Interviewer: Which surface does this 80-residue minibinder cover on its target, a STAS domain-containing protein from an uncultured Jatrophihabitans species?

The target reads: MDLDIIEDADVDDRAVLLISGSVDLDSRDKLLAAGRESLGRDDVDGLILDLAGVSFVDSTGIGAFVELSRDAEDRDATFSIRNPSPRVQRLVELVGLADAWTASTDS

The starting binder reads: PPLSFSEEELKSQIREIVKENPGEFKVSPSSSEKEKAKVLDKLLEKLMKSNLPKPLKSAAAQFLLYLFSGNLFKFYFIIN

Here is the predicted structure of the unmutated complex.
């Protein structure tokens, strides 16, 4: 199961990454590297992960989201997800971060 | 803002789950990374199915994810 990451146009000075495939132990380092690169841009105030193409996520994938949210917070930037699958939604709700991560996505 | 649960409280809840499910969470530093990830998944599944109050479940889940990403020695000490 492979992960593909495509940078999309920024939304309100927030970087947007289009994620497809699986977010798990084998792919989490690729996701972390891409997210950290986006957050390293001087003109970026946040990071949005678009999960519409994500077919699978496990606890290590959610852990990568937690790491990125912490990285964003450390530089006073936002972290959010959009288009979570039902499985992603359940896991994010379990960890108590659904409101924080989905409150400001495009609606 | 509401106070979070202490680390000691979170450890206690996780250890109770392990104690109630003997042999289900066996993992060591020599285990493969995939075996370690499966143990994390099992622990989170048990938390989701537990009757614990929702804020405590969430805090324990976040604590486990934090340990797994950055402090595996403490993770092993808690579940062993």
């Amino acid at each position: 199961m492979d992960l593909d990451i495509i940078e999309d146009a920024d939304v309100d000075d927030r970087a947007v990454l289009l994620i497809s495939g699986s977010v798990d132990l084998d792919s989490r380092d690729k996701l972390l590297a891409a997210g950290r690169e986006s957050l390293g841009r001087d003109d970026v105030d946040g990071l949005i992960l678009d999960l519409a193409g994500v077919s699978f996520v496990d606890s290590t994938g959610i852990g990568a989201f937690v790491e990125l949210s912490r990285d964003a917070e450390d530089r006073d930037a936002t972290f959010s997800i959009r288009n979570p699958s039902p499985r992603v939604q359940r896991l994010v709700e379990l960890v108590g971060l659904a409101d924080a991560w989905t409150a400001s996505t495009d609606s | 803002p509401p106070l979070s649960f202490s680390e000691e409280e979170l450890k206690s809840q996780i250890r109770e789950i392990v104690k109630e499910n003997p042999g289900e969470f066996k993992v060591s530093p020599s285990s493969s990374e995939k075996e370690k990830a499966k143990v994390l998944d099992k622990l989170l599944e048990k938390l989701m199915k537990s009757n614990l109050p929702k804020p405590l479940k969430s805090a324990a889940a976040q604590f486990l994810l934090y340990l797994f990403s950055g402090n595996l020695f403490k993770f092993y000490f808690i579940i062993n």

Designer: Its second and third helices lie across a mostly helical face, including the target's Asp26, Ser59, Thr60, Leu94 and Val95. Every structure and outcome here is computed, with no experimental confirmation.

Interviewer: The starting binder is the baseline. Do glutamine 13 to glutamate and serine 58 to alanine together retain, exceed or fall short of its binding?

Designer: They are predicted to retain it, so the baseline stays. Position 13 makes no steady contact either way. In the third helix, Ser58 only grazes target residues 94 to 96, while alanine rests against Val95.

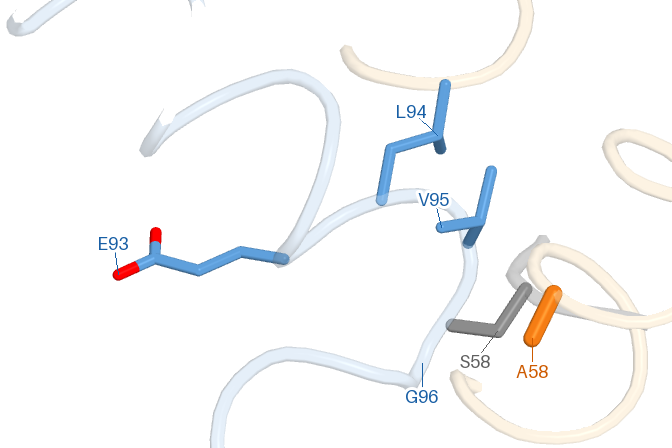
Serine 58 to alanine near target Leu94 and Val95, with the old side chain gray, the new orange and the target blue. In every panel, a dashed line is a polar contact in that particular model; the text goes by what most predictions agree on, which may be fewer bonds.

Interviewer: After phenylalanine 68 to tyrosine and serine 69 to histidine, how does binding compare?

Designer: It is predicted to be worse. The original residues touch the target's Thr60 and Glu67 respectively, but the variant has no reliable placement, and neither swap can be singled out.

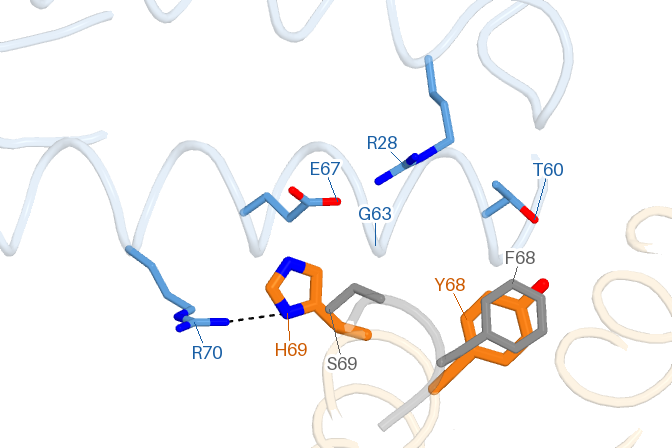
Phenylalanine 68 to tyrosine and serine 69 to histidine, near target Thr60 and Glu67.

Interviewer: Does leucine 44 to histidine make a better binder?

Designer: No, it is predicted to be far worse. Leu44, in the second helix, lies against the target's Ser59, and with histidine the docking becomes uncertain. A polar ring may suit this spot poorly.

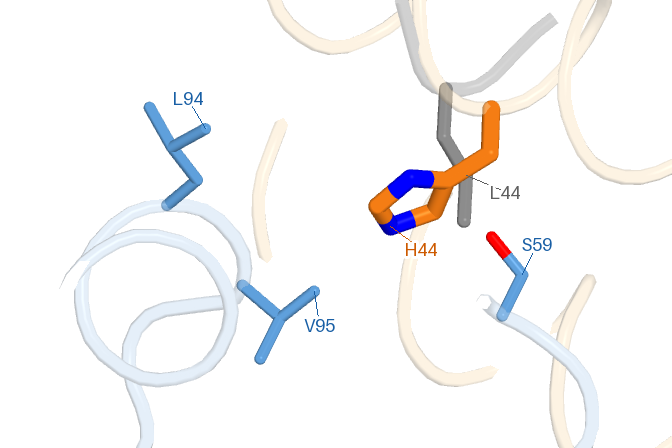
Leucine 44 to histidine, near target Ser59, Leu94 and Val95.

Interviewer: Does leucine 44 to phenylalanine match, beat or trail the baseline?

Designer: It beats it by a wide predicted margin and becomes the baseline. The ring keeps the contact with target Ser59 and reaches Leu94 and Val95, probably burying more nonpolar surface. Some contacts elsewhere go, while the binder's Glu45 gains a salt bridge to the target's Arg87.

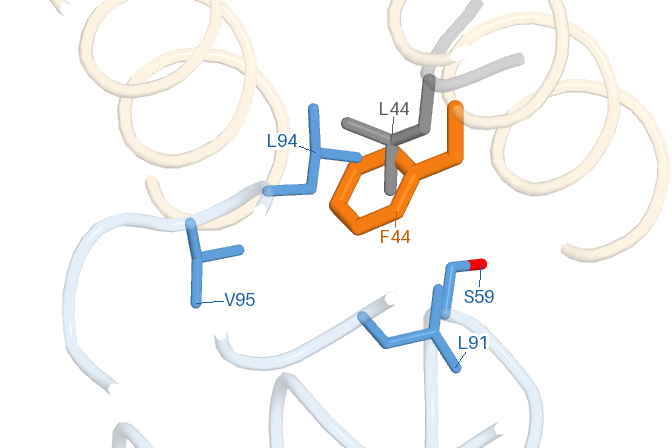
Leucine 44 to phenylalanine, near target Ser59, Leu91, Leu94 and Val95.

Interviewer: How does the binder fare after leucine 40 to lysine and lysine 54 to glutamate?

Designer: Far worse in the prediction, with no dependable pose. Leu40 sits against the target's Ser59, whereas Lys54 only brushes its Glu93. Burying a charge or bringing two acids together could each hurt, but this step cannot separate them.

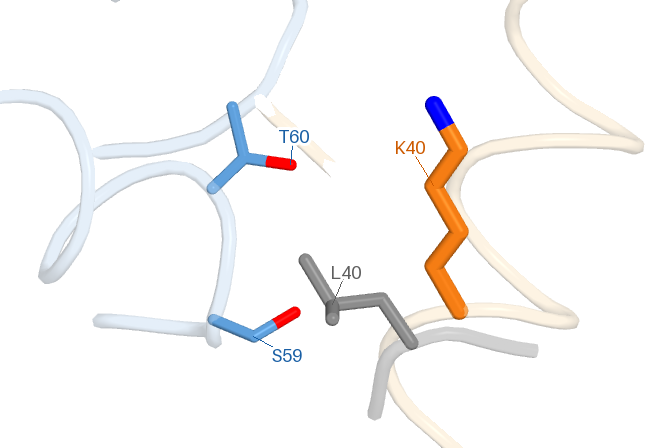
Leucine 40 to lysine, near target Ser59 and Thr60.

Interviewer: Is lysine 34 to arginine an improvement?

Designer: No, predicted binding is comparable, and lysine stays. Both positive side chains form a salt bridge with the target's Asp26.

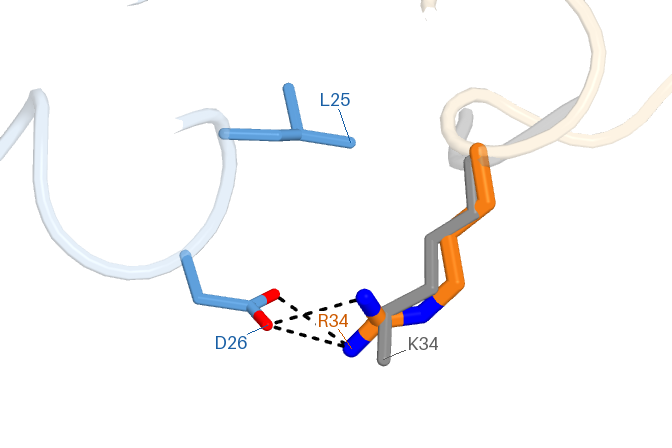
Lysine 34 to arginine, near target Leu25 and Asp26.

Interviewer: Does methionine 48 to glutamate keep, raise or lower binding?

Designer: It is expected to keep it, and the baseline stands. Methionine leans on the target's Arg90 and Leu94. Glutamate still touches Leu94 and pairs with Arg90, but the bridge from binder Glu45 to target Arg87 disappears, perhaps cancelling the gain.

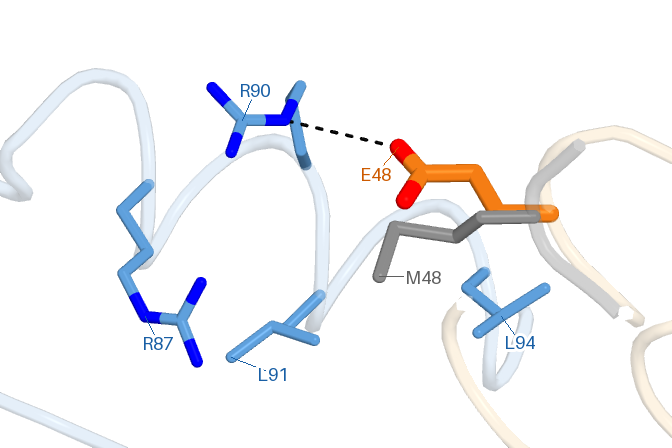
Methionine 48 to glutamate, near target Arg87, Arg90 and Leu94.

Interviewer: Where does phenylalanine 44 to asparagine leave the binder?

Designer: With weaker predicted binding. Asparagine hydrogen-bonds to the target's Ser59 and touches Leu94, but loses Val95. A small polar group apparently cannot replace the ring's nonpolar coverage.

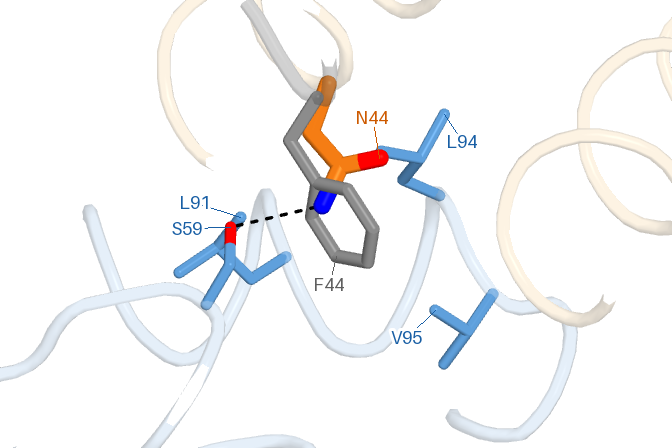
Phenylalanine 44 to asparagine, near target Ser59, Leu94 and Val95.

Interviewer: Does serine 69 to phenylalanine give the better binder?

Designer: Yes, it is predicted better and becomes the baseline. Serine has no steady contact by this stage, while the ring reaches from the third helix to the target's Arg28 and Thr60. Aromatic rings can lie well against arginine, which may help here.

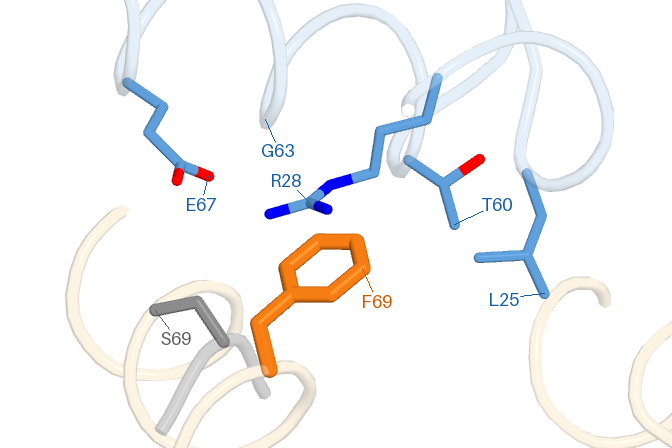
Serine 69 to phenylalanine, near target Arg28, Thr60 and Glu67.

Interviewer: Do lysine 34 to arginine and lysine 42 to leucine together equal, surpass or trail that?

Designer: They roughly equal it in the model and are not kept. Lys34 has no steady partner in this baseline, and arginine only skims the target's Asp26. Position 42 makes no lasting contact either way.

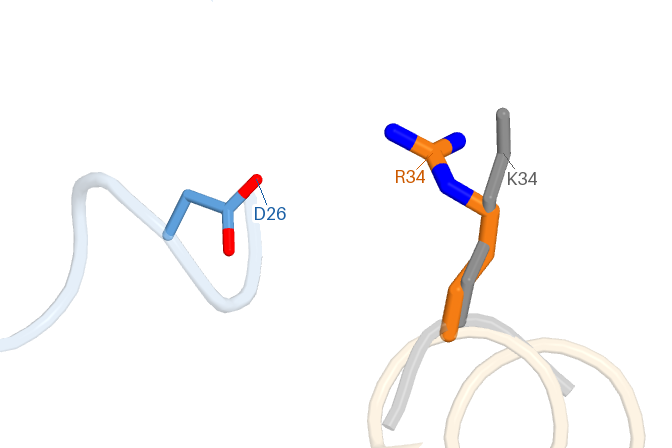
Lysine 34 to arginine, near target Asp26.

Interviewer: How does binding compare after aspartate 41 to threonine?

Designer: It is predicted to be far worse. Asp41, in the second helix, hydrogen-bonds to the side chain and backbone of the target's Ser59, despite the like charge of target Asp58 nearby. Threonine also bonds to Ser59 and removes that repulsion, so the contacts do not explain the loss.

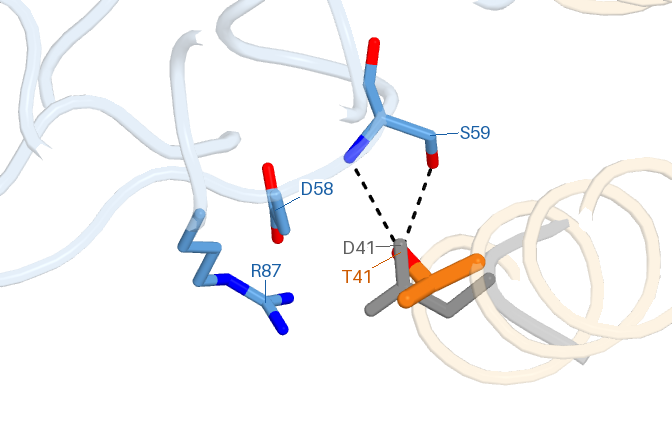
Aspartate 41 to threonine, near target Asp58, Ser59 and Arg87.

Interviewer: Do proline 1 to serine and glycine 70 to asparagine improve the binder?

Designer: Yes, the pair is predicted better and joins the baseline. Neither the terminal position nor the one in the third helix holds a target contact before or after. The gain is unexplained and cannot be assigned to either swap.

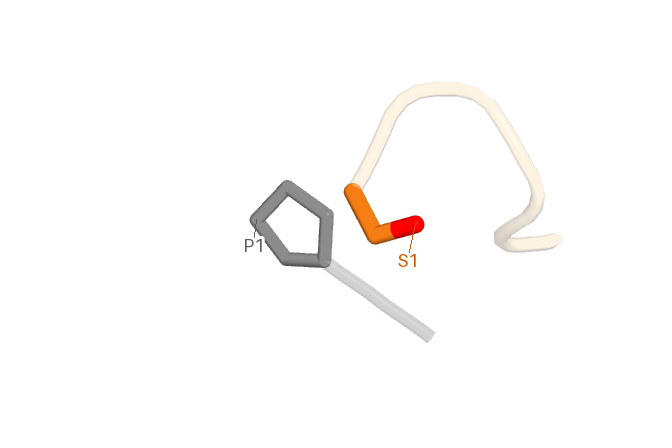
Proline 1 to serine, with no target residue close enough to draw.

Interviewer: Does proline 53 to serine preserve, strengthen or weaken binding?

Designer: It preserves it in the prediction, and proline stays. Neither residue at this loop position engages the target.

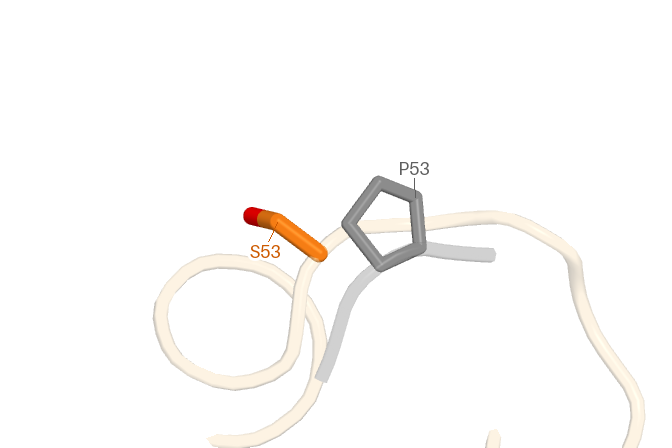
Proline 53 to serine, with no target residue close enough to draw.

Interviewer: What follows serine 58 to tyrosine?

Designer: A large drop in predicted binding. Serine now hydrogen-bonds to the backbone of the target's Leu94 and touches Val95. Tyrosine contacts both, plus Gly96, but loses the bond. Since alanine was tolerated earlier, bulk is the likelier problem.

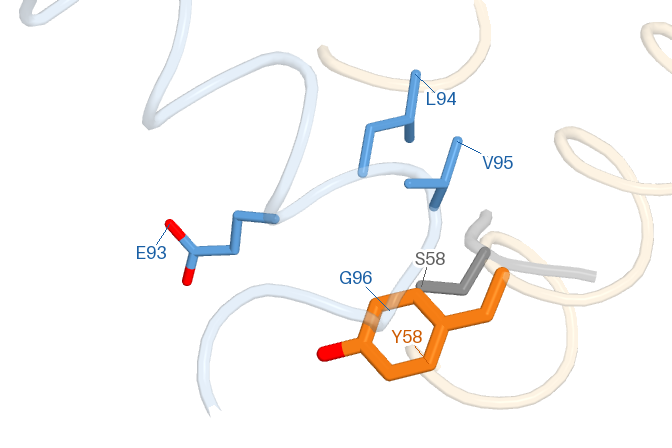
Serine 58 to tyrosine, near target Leu94, Val95 and Gly96.

Interviewer: Is leucine 3 to phenylalanine any better?

Designer: No, it is predicted comparable and is not kept. This loop position has no steady target contact with either side chain.

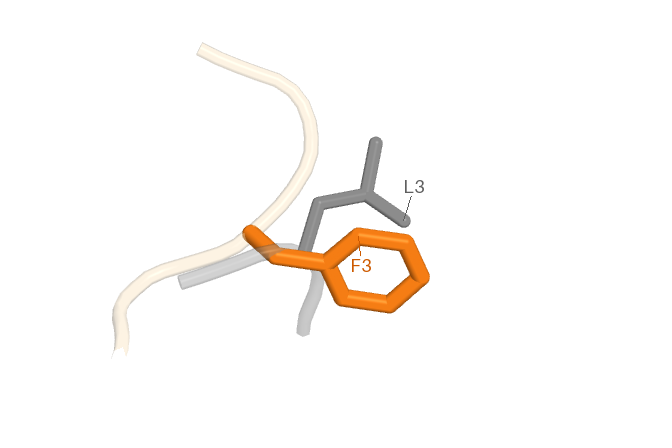
Leucine 3 to phenylalanine, with no target residue close enough to draw.

Interviewer: Does alanine 61 to glutamate hold, exceed or fall short of the baseline?

Designer: It falls far short in the prediction. Ala61, in the third helix, nestles against the target's Leu94 and Val95, and the variant finds no convincing pose. Glutamate probably forces both bulk and charge into a tight, nonpolar spot.

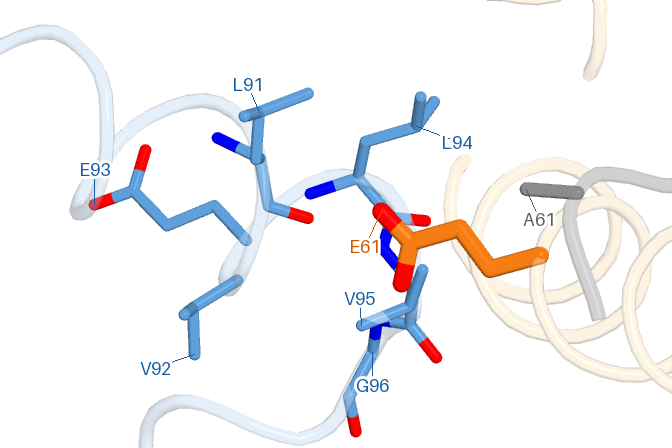
Alanine 61 to glutamate, laid onto the earlier design's pose near target Leu94 and Val95.

Interviewer: How does the binder compare after glutamate 45 to lysine?

Designer: Its predicted binding is far worse. Glu45 pairs with the target's Arg87, and with lysine the placement becomes unreliable. Reversing the charge plausibly turns attraction into repulsion.

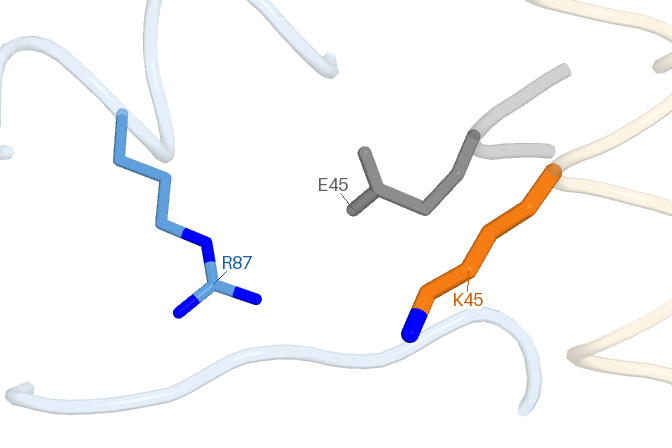
Glutamate 45 to lysine, near target Arg87.

Interviewer: Does serine 12 to lysine come out ahead?

Designer: No, it is predicted about level, so serine stays. Neither residue at this first-helix position contacts the target steadily, though the binder's Met48 loses touch with target Arg90.

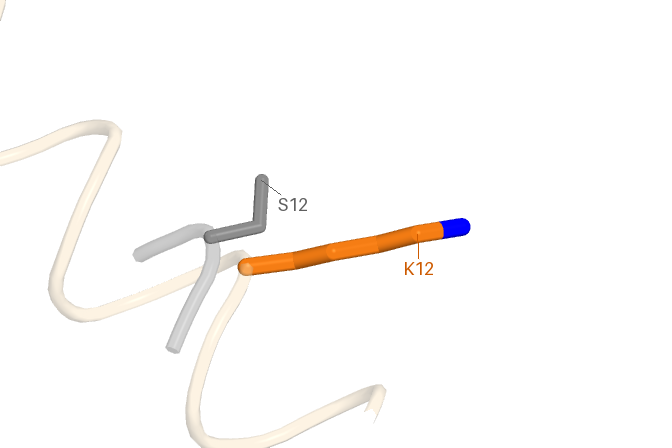
Serine 12 to lysine, with no target residue close enough to draw.

Interviewer: Does serine 58 to alanine, on its own, retain, exceed or fall short of the baseline?

Designer: It is predicted to retain its binding, and the baseline is unchanged. Alanine keeps the contact with target Val95 but gives up the hydrogen bond to Leu94, suggesting that small size matters more than that bond.

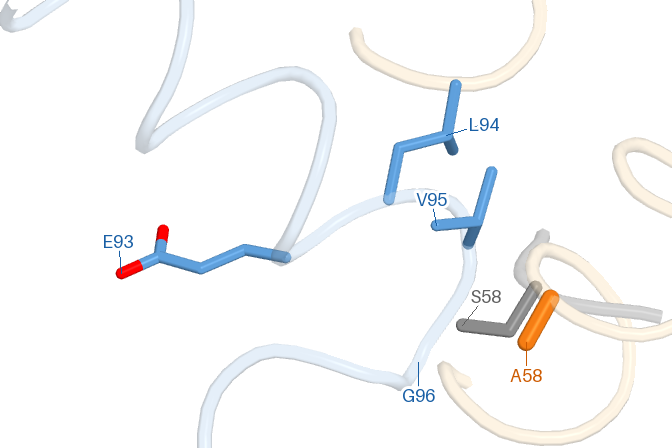
Serine 58 to alanine, near target Leu94, Val95 and Gly96.

Interviewer: Which design is best overall?

Designer: The one carrying leucine 44 to phenylalanine, serine 69 to phenylalanine, proline 1 to serine and glycine 70 to asparagine. It is predicted to bind far better than the start, with a confidently modelled interface.

Its sequence is: SPLSFSEEELKSQIREIVKENPGEFKVSPSSSEKEKAKVLDKLFEKLMKSNLPKPLKSAAAQFLLYLFFNNLFKFYFIIN

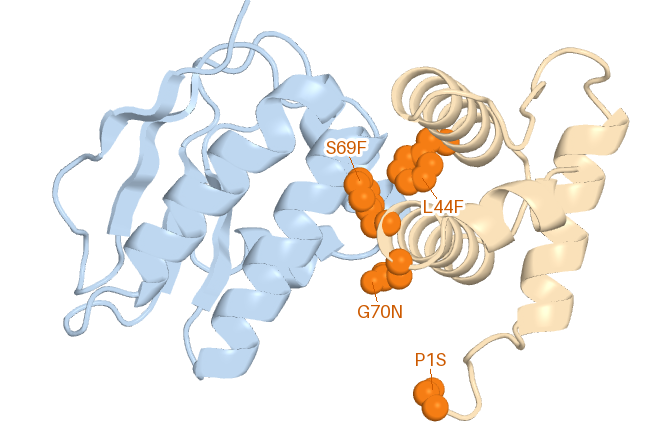
The final complex, with the target pale blue, the binder pale orange and the changed side chains as orange spheres.

Interviewer: So what does this target want from a binder?

Designer: The predictions favor a large nonpolar ring at binder position 44, spanning the target's Ser59, Leu94 and Val95, and another at 69, against its Arg28 and Thr60. They favor small residues at binder positions 58 and 61, beside the target's Leu94 and Val95, with aspartate at 41 bonding to its Ser59 and glutamate at 45 facing its Arg87. The binder's Leu40 and Phe68 also sit in the interface, though neither was changed alone, while positions 34 and 48 tolerate the alternatives tried.

The swaps to avoid, by these predictions, are polar residues at binder position 44, threonine at 41, a positive charge at 45, bulk at 58 and a large charged side chain at 61.